# Mutations at the interface of a minibinder and a DksA/TraR zinc finger protein

The binder covers a mostly helical surface on a bacterial DksA/TraR C4-type zinc finger domain-containing protein. This surface combines charged side chains from the target's N-terminal and central helices with a partly nonpolar stretch of loop and helix near its C-terminus. All structures and effects described here are model predictions, likely but not verified by measurement.

Target sequence, possibly one domain of the full protein: MRRRELEEFKKALLEERKRIITTIKRKQRDLMERDSDHQGTLSSLLINPAEVSDNSHSREMTAELINRINRVVRQIDDALERINDGSFGICILCKSPIPLERLRAIPYTPYCVKCQMKFERSKVIVN

Starting sequence of the 93-residue minibinder: QLEAILNSLGKDFFEDSIDKFQEFASIVRNFYNAMKKAKSEKDKKKAEKAFKKAMKKLRKKIKKEDGPSAAKRFKYLQNYIIKLIRELVKEEQ

At the start, the binder's helix 1 lies against target Ile106, Tyr108, Gln116, Met117 and Glu120, and the loop after it reaches target Arg19 and Arg68. Helix 4 runs past target Glu16 and the stretch from Glu101 to Pro107. Each trial makes one mutation in the binder and is compared with the current lead, the best design up to that point.

## Helix 1

Trial 1 changes Phe13 to Trp, which is probably a wash for binding. Phe13 only grazes target Ala105, whereas the indole of Trp donates a hydrogen bond to that residue's backbone. Elsewhere, binder Asn7 loses its packing against target Glu120, so the gain and loss may cancel. The starting design remains the lead.

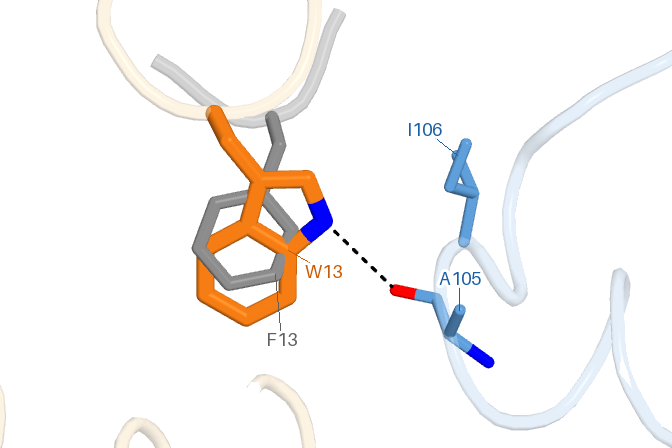
Phe13 to Trp near target Ala105 and Ile106, with the old side chain in gray, the new one in orange and target residues in blue. In every panel, a dashed line is a polar contact in that particular model; the text goes by what most predictions agree on, which may be fewer bonds.

With Lys11 to Arg in trial 2, the binder likely ranks alongside the current lead. Neither side chain keeps a consistent contact with the target, and the positive charge is conserved. Binder Glu15 gains packing against target Arg68 and a salt bridge with Arg71, but these bring no clear benefit, and Lys11 stays.

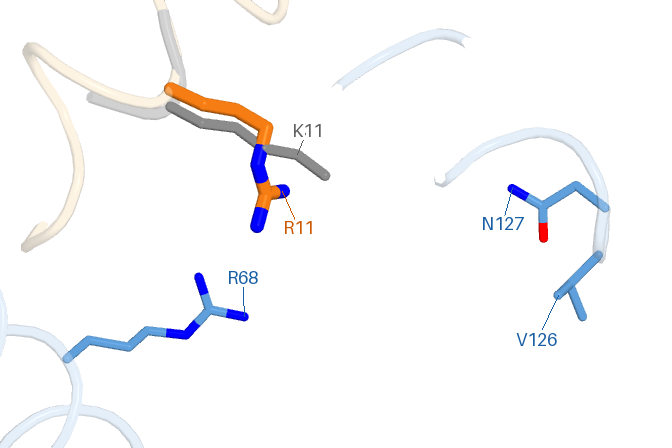
Lys11 to Arg, shown with target Arg68, Val126 and Asn127.

For the Ser8 to Ala variant of trial 3, the predicted strength of binding grows. Ser8 packs against target Gln116, and Ala keeps that contact while adding Met117. A methyl group plausibly suits the nonpolar methionine better than a hydroxyl, which is costly to bury without a partner. Alanine also favors helix formation. This variant becomes the current lead.

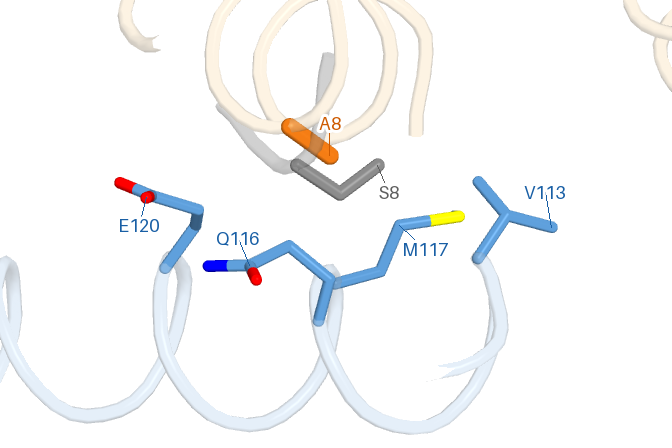
Ser8 to Ala beside target Val113, Gln116, Met117 and Glu120.

In trial 4, modelled binding worsens with Ala8 to Val. Valine touches the same target residues, Gln116 and Met117, so its extra bulk finds no new partner, and binder Asp16 loses its salt bridge with target Arg19. The branched side chain may fit poorly between the helices and shift the binder slightly. Ala8 is retained.

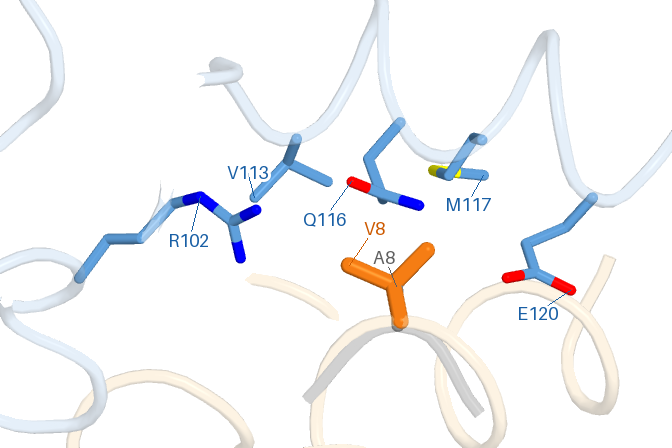
Ala8 to Val among target Arg102, Val113, Gln116, Met117 and Glu120.

Trial 5, Ala8 to Lys, makes predicted binding far weaker. The packing of Ala8 against target Gln116 and Met117 gives way to a complex with no reliable arrangement, so the lysine's contacts cannot be assigned. Taken with the serine and valine results, this suggests a tight site suited to a small nonpolar side chain. The lead keeps Ala8.

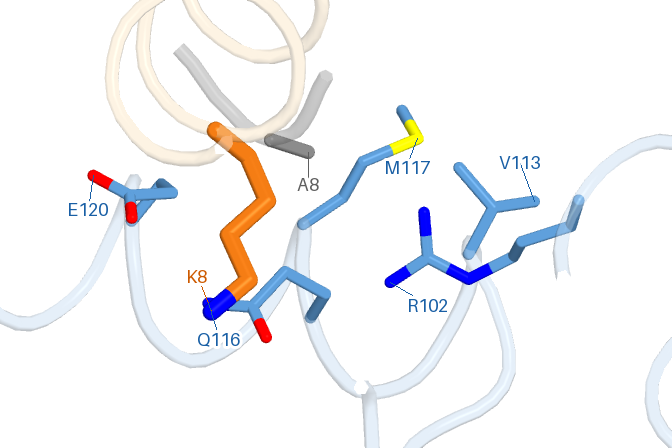
Ala8 to Lys, laid onto the earlier design's pose, with target Arg102, Val113, Gln116, Met117 and Glu120.

## Helix 4

When Arg73 is changed to Trp in trial 6, computed binding to the target gets much worse. Arg73 forms a salt bridge with target Glu16, donates a hydrogen bond to the backbone of Ala105 and packs against Ala105 and Pro107, although it also lies near the like charge of Arg19. With Trp, the binder has no dependable placement. A rigid, neutral ring presumably cannot link these two parts of the target as arginine does, and the mutation is discarded.

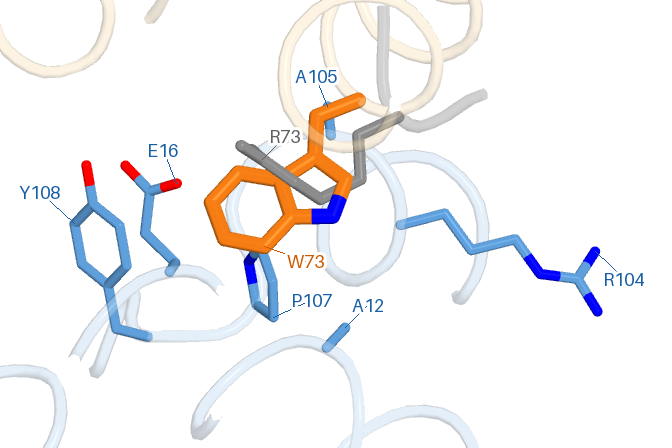
Arg73 to Trp, shown with target Ala12, Glu16, Arg104, Ala105, Pro107 and Tyr108.

Trial 7 changes Leu84 to Ala, a probable impairment of binding. In the current lead Leu84 packs against target Val113, a contact that the shorter alanine does not maintain. Binder Leu9 gains contact with Val113 instead, while binder Ala4 loses its packing on target Met117. The leucine appears to supply hydrophobic contact that this rearrangement does not replace, and it is kept.

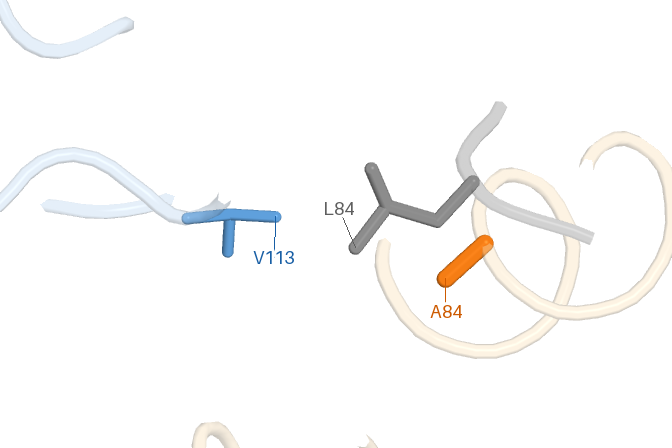
Leu84 to Ala opposite target Val113.

With Lys83 to Arg in trial 8, the design is expected to bind about as well as the current lead. Both side chains form a salt bridge with target Glu101, which suggests that either positive group serves here. Binder Ala8 loses its packing against target Met117, with no clear overall effect. Lys83 stays.

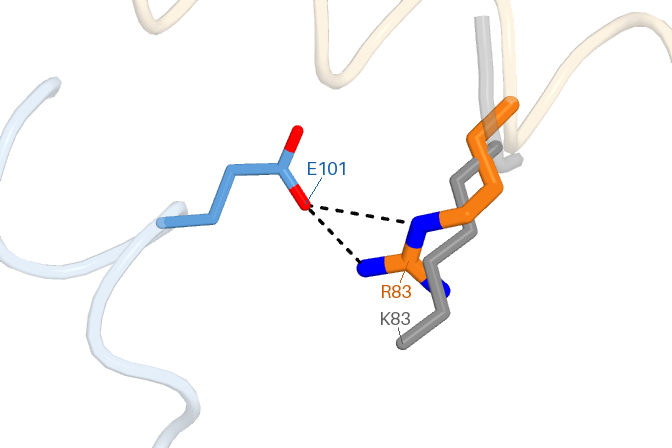
Lys83 to Arg opposite target Glu101.

For the Arg73 to Tyr variant of trial 9, the modelled strength of binding shrinks sharply. As with Trp, the complex has no well-defined arrangement. Tyrosine can donate a hydrogen bond, but it has no positive charge for target Glu16 and lacks the flexible chain that arginine lays against Ala105 and Pro107. Either difference could contribute, and the lead retains Arg73.

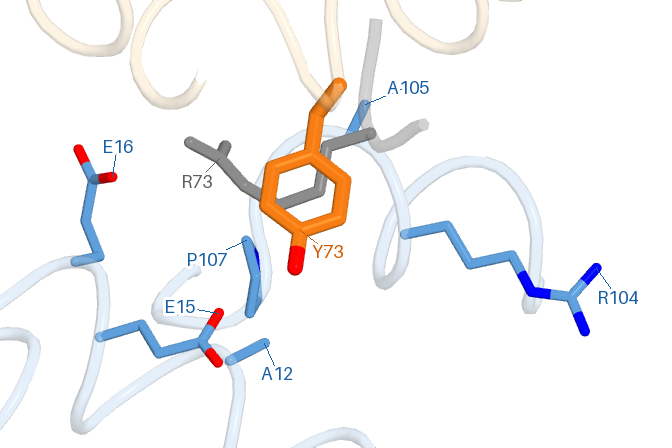
Arg73 to Tyr, shown with target Ala12, Glu15, Glu16, Arg104, Ala105 and Pro107.

In trial 10, predicted binding improves with Ala70 to Lys. Ala70 has no lasting contact with the target, whereas lysine reaches far enough to form a salt bridge with target Glu16 and pack against Arg19. This brings its charge near that of Arg19, but the new contacts apparently outweigh the repulsion. Lying one helical turn from binder Arg73, it gives target Glu16 another positive partner. The current lead now carries Ala8 and Lys70.

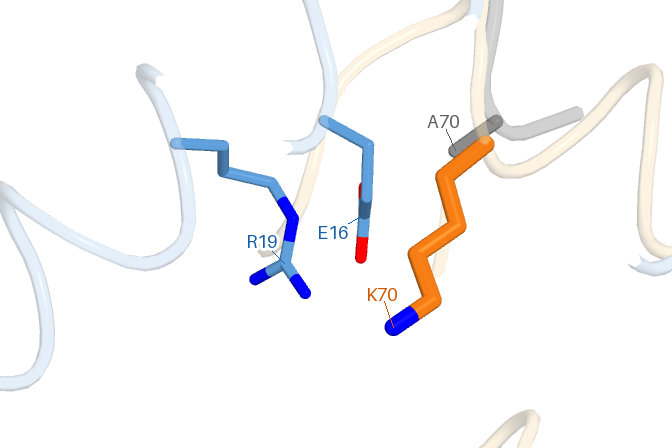
Ala70 to Lys beside target Glu16 and Arg19.

## Contacts around target Ala105 and Ile106

Trial 11 makes Phe13 to Trp in this updated lead, and expected binding is essentially no different. Phe13 lightly brushes target Ala105, Ile106 and Tyr108, while Trp again forms a hydrogen bond to the Ala105 backbone. Binder Asp12 gains a salt bridge with target Arg71 but loses its backbone hydrogen bond with Tyr108. Binder Glu15 also loses its packing on target Val72, and binder Asp16 its salt bridge with target Arg19. The larger ring seems to trade some contacts for others, and Phe13 stays.

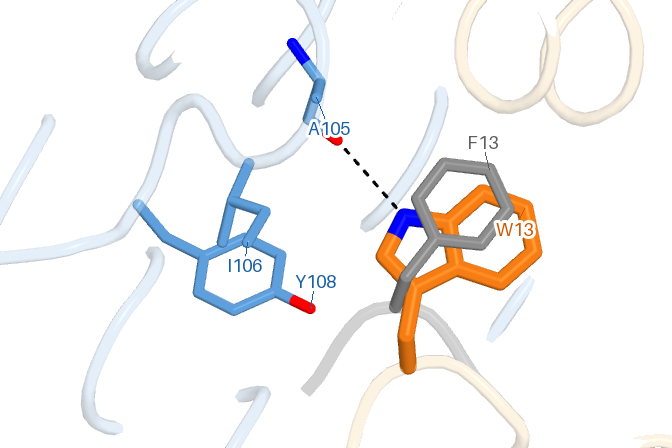
Phe13 to Trp near target Ala105, Ile106 and Tyr108.

With Arg73 changed to Val in trial 12, computed binding to the target gets far worse. Arginine's contacts with target Glu16, Ala105 and Pro107 again give way to an uncertain placement, even with binder Lys70 available to pair with Glu16. Because a small side chain fares as poorly as the aromatic ones, excess bulk alone is an unlikely explanation. The position seems to need arginine's combination of reach, charge and hydrogen bonding, and Arg73 is kept.

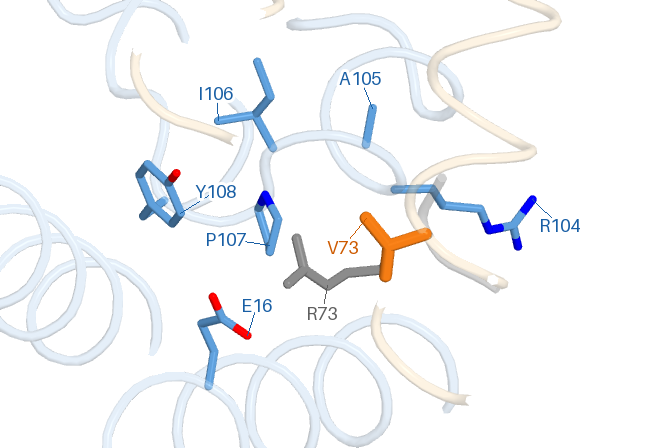
Arg73 to Val, shown with target Glu16, Arg104, Ala105, Ile106, Pro107 and Tyr108.

Trial 13 changes Leu77 to Ala on helix 4, which probably impairs binding. Leu77 packs against target Ala105, and alanine hardly reaches it. Polar contacts appear elsewhere: binder Asn7 forms a hydrogen bond with target Glu120, Ala8 a backbone hydrogen bond with target Arg102, and Asp12 a salt bridge with target Arg71. They do not seem to make up for the lost nonpolar packing, so Leu77 is retained.

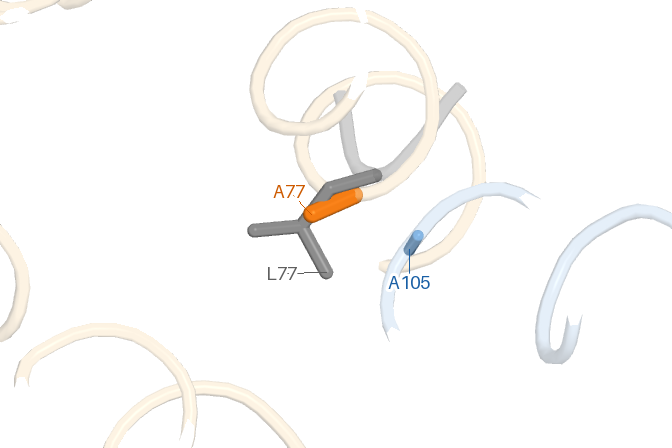
Leu77 to Ala opposite target Ala105.

With Leu9 to Phe in trial 14, the binder likely ranks level with the current lead. Leu9, on helix 1, makes only glancing contact with target Arg102, Ile106 and Val113, while the phenyl ring packs against Arg102 and Val113. The contacts do not explain why this closer fit brings no advantage. Leu9 stays.

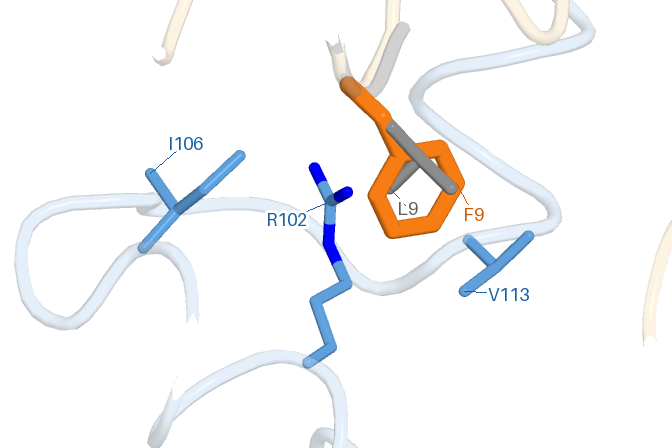
Leu9 to Phe among target Arg102, Ile106 and Val113.

## Helix 3, the N-terminus and the loop after helix 1

For the Asp43 to Glu variant of trial 15, the predicted strength of binding persists. This position on helix 3 lies away from the target, and neither side chain engages it. The mutation preserves the charge and adds only a methylene group, which is consistent with a neutral result. The lead is unchanged.

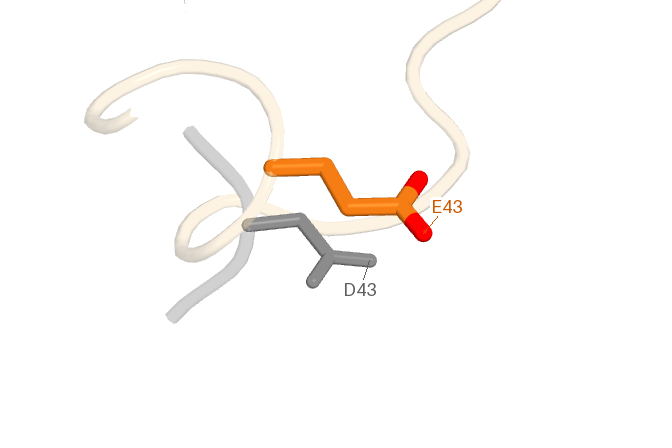
Asp43 to Glu, with no target residue close enough to be drawn.

In trial 16, modelled binding holds with Ala4 to Gly. Ala4 packs against target Met117 and Arg121, whereas glycine retains only a faint contact with Met117. This packing near the start of helix 1 therefore appears to contribute little. Glycine offers no gain, and Ala4 is kept.

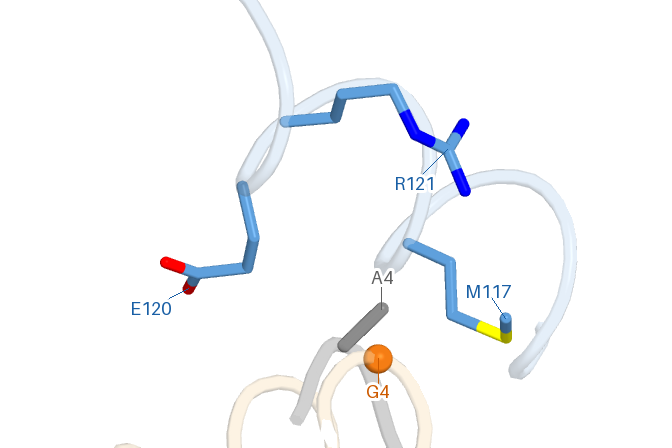
Ala4 to Gly near target Met117, Glu120 and Arg121.

Trial 17, Glu15 to Tyr, makes predicted binding far stronger. In the current lead, binder Glu15 sits in the loop after helix 1, packing against target Arg68 and Val72 and forming a salt bridge with Arg71. Tyrosine gives up the salt bridge but forms hydrogen bonds with target Glu16 and Arg19, and packs against Glu16, Ile20, Arg68, Ile69, Val72 and Tyr108. Binder Asp16 also gains packing against target Ile20. The ring appears to fill a partly hydrophobic pocket between the target's helices while satisfying polar groups at its edge. This variant becomes the lead.

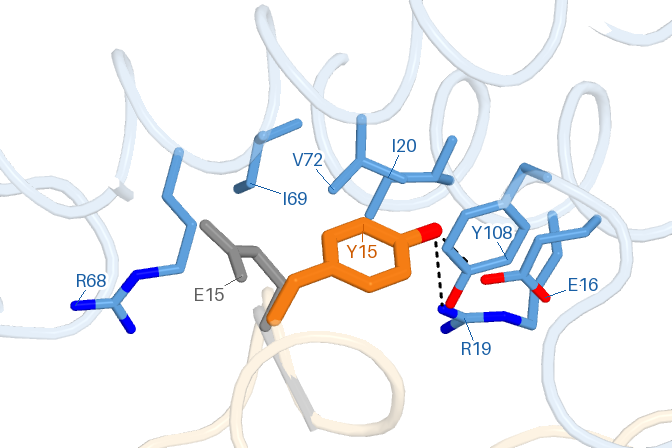
Glu15 to Tyr among target Glu16, Arg19, Ile20, Arg68, Ile69, Val72 and Tyr108.

## The complete interface

The best design overall carries Ser8 to Ala, Ala70 to Lys and Glu15 to Tyr. It is predicted to bind far better than the starting design, and its interface is modelled with confidence.

Final sequence: QLEAILNALGKDFFYDSIDKFQEFASIVRNFYNAMKKAKSEKDKKKAEKAFKKAMKKLRKKIKKEDGPSKAKRFKYLQNYIIKLIRELVKEEQ

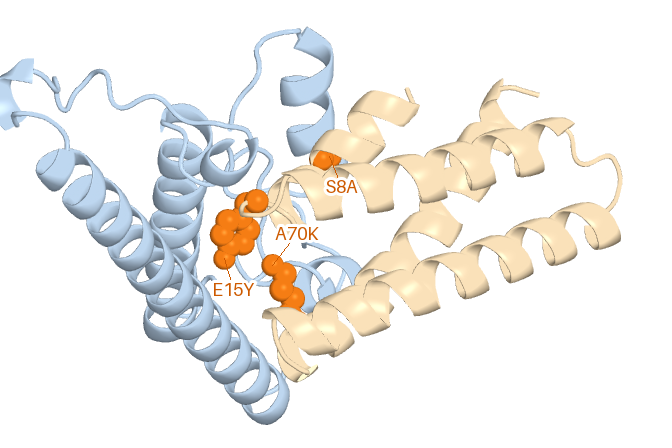
The whole final complex, with the target in pale blue, the binder in pale orange and the side chains that differ from the start as orange spheres.

The predictions favor a binder that joins the target's Glu16 and Arg19 region to its Ala105 to Tyr108 stretch. Binder Arg73 spans the two and is best left alone, since Trp, Tyr and Val are all strongly disfavored. Binder position 15 favors tyrosine over glutamate, offering a ring to target Ile20, Ile69, Val72 and Tyr108 and hydrogen bonds to the polar rim. Position 70 benefits from a long, positive side chain that reaches target Glu16. Binder Asp16 and Asp66 pair with target Arg19 in the final model, although neither is tested by mutation.

Elsewhere, side chain size appears to matter. The predictions favor alanine at binder position 8, against target Gln116 and Met117, over polar serine, branched valine and especially lysine. Binder positions 77 and 84 favor leucine, and trimming either to alanine is best avoided. Lys and Arg serve equally at position 83, opposite target Glu101. Larger rings at positions 9 and 13, glycine at 4 and conservative swaps at 11 and 43 are tolerated but bring no predicted gain.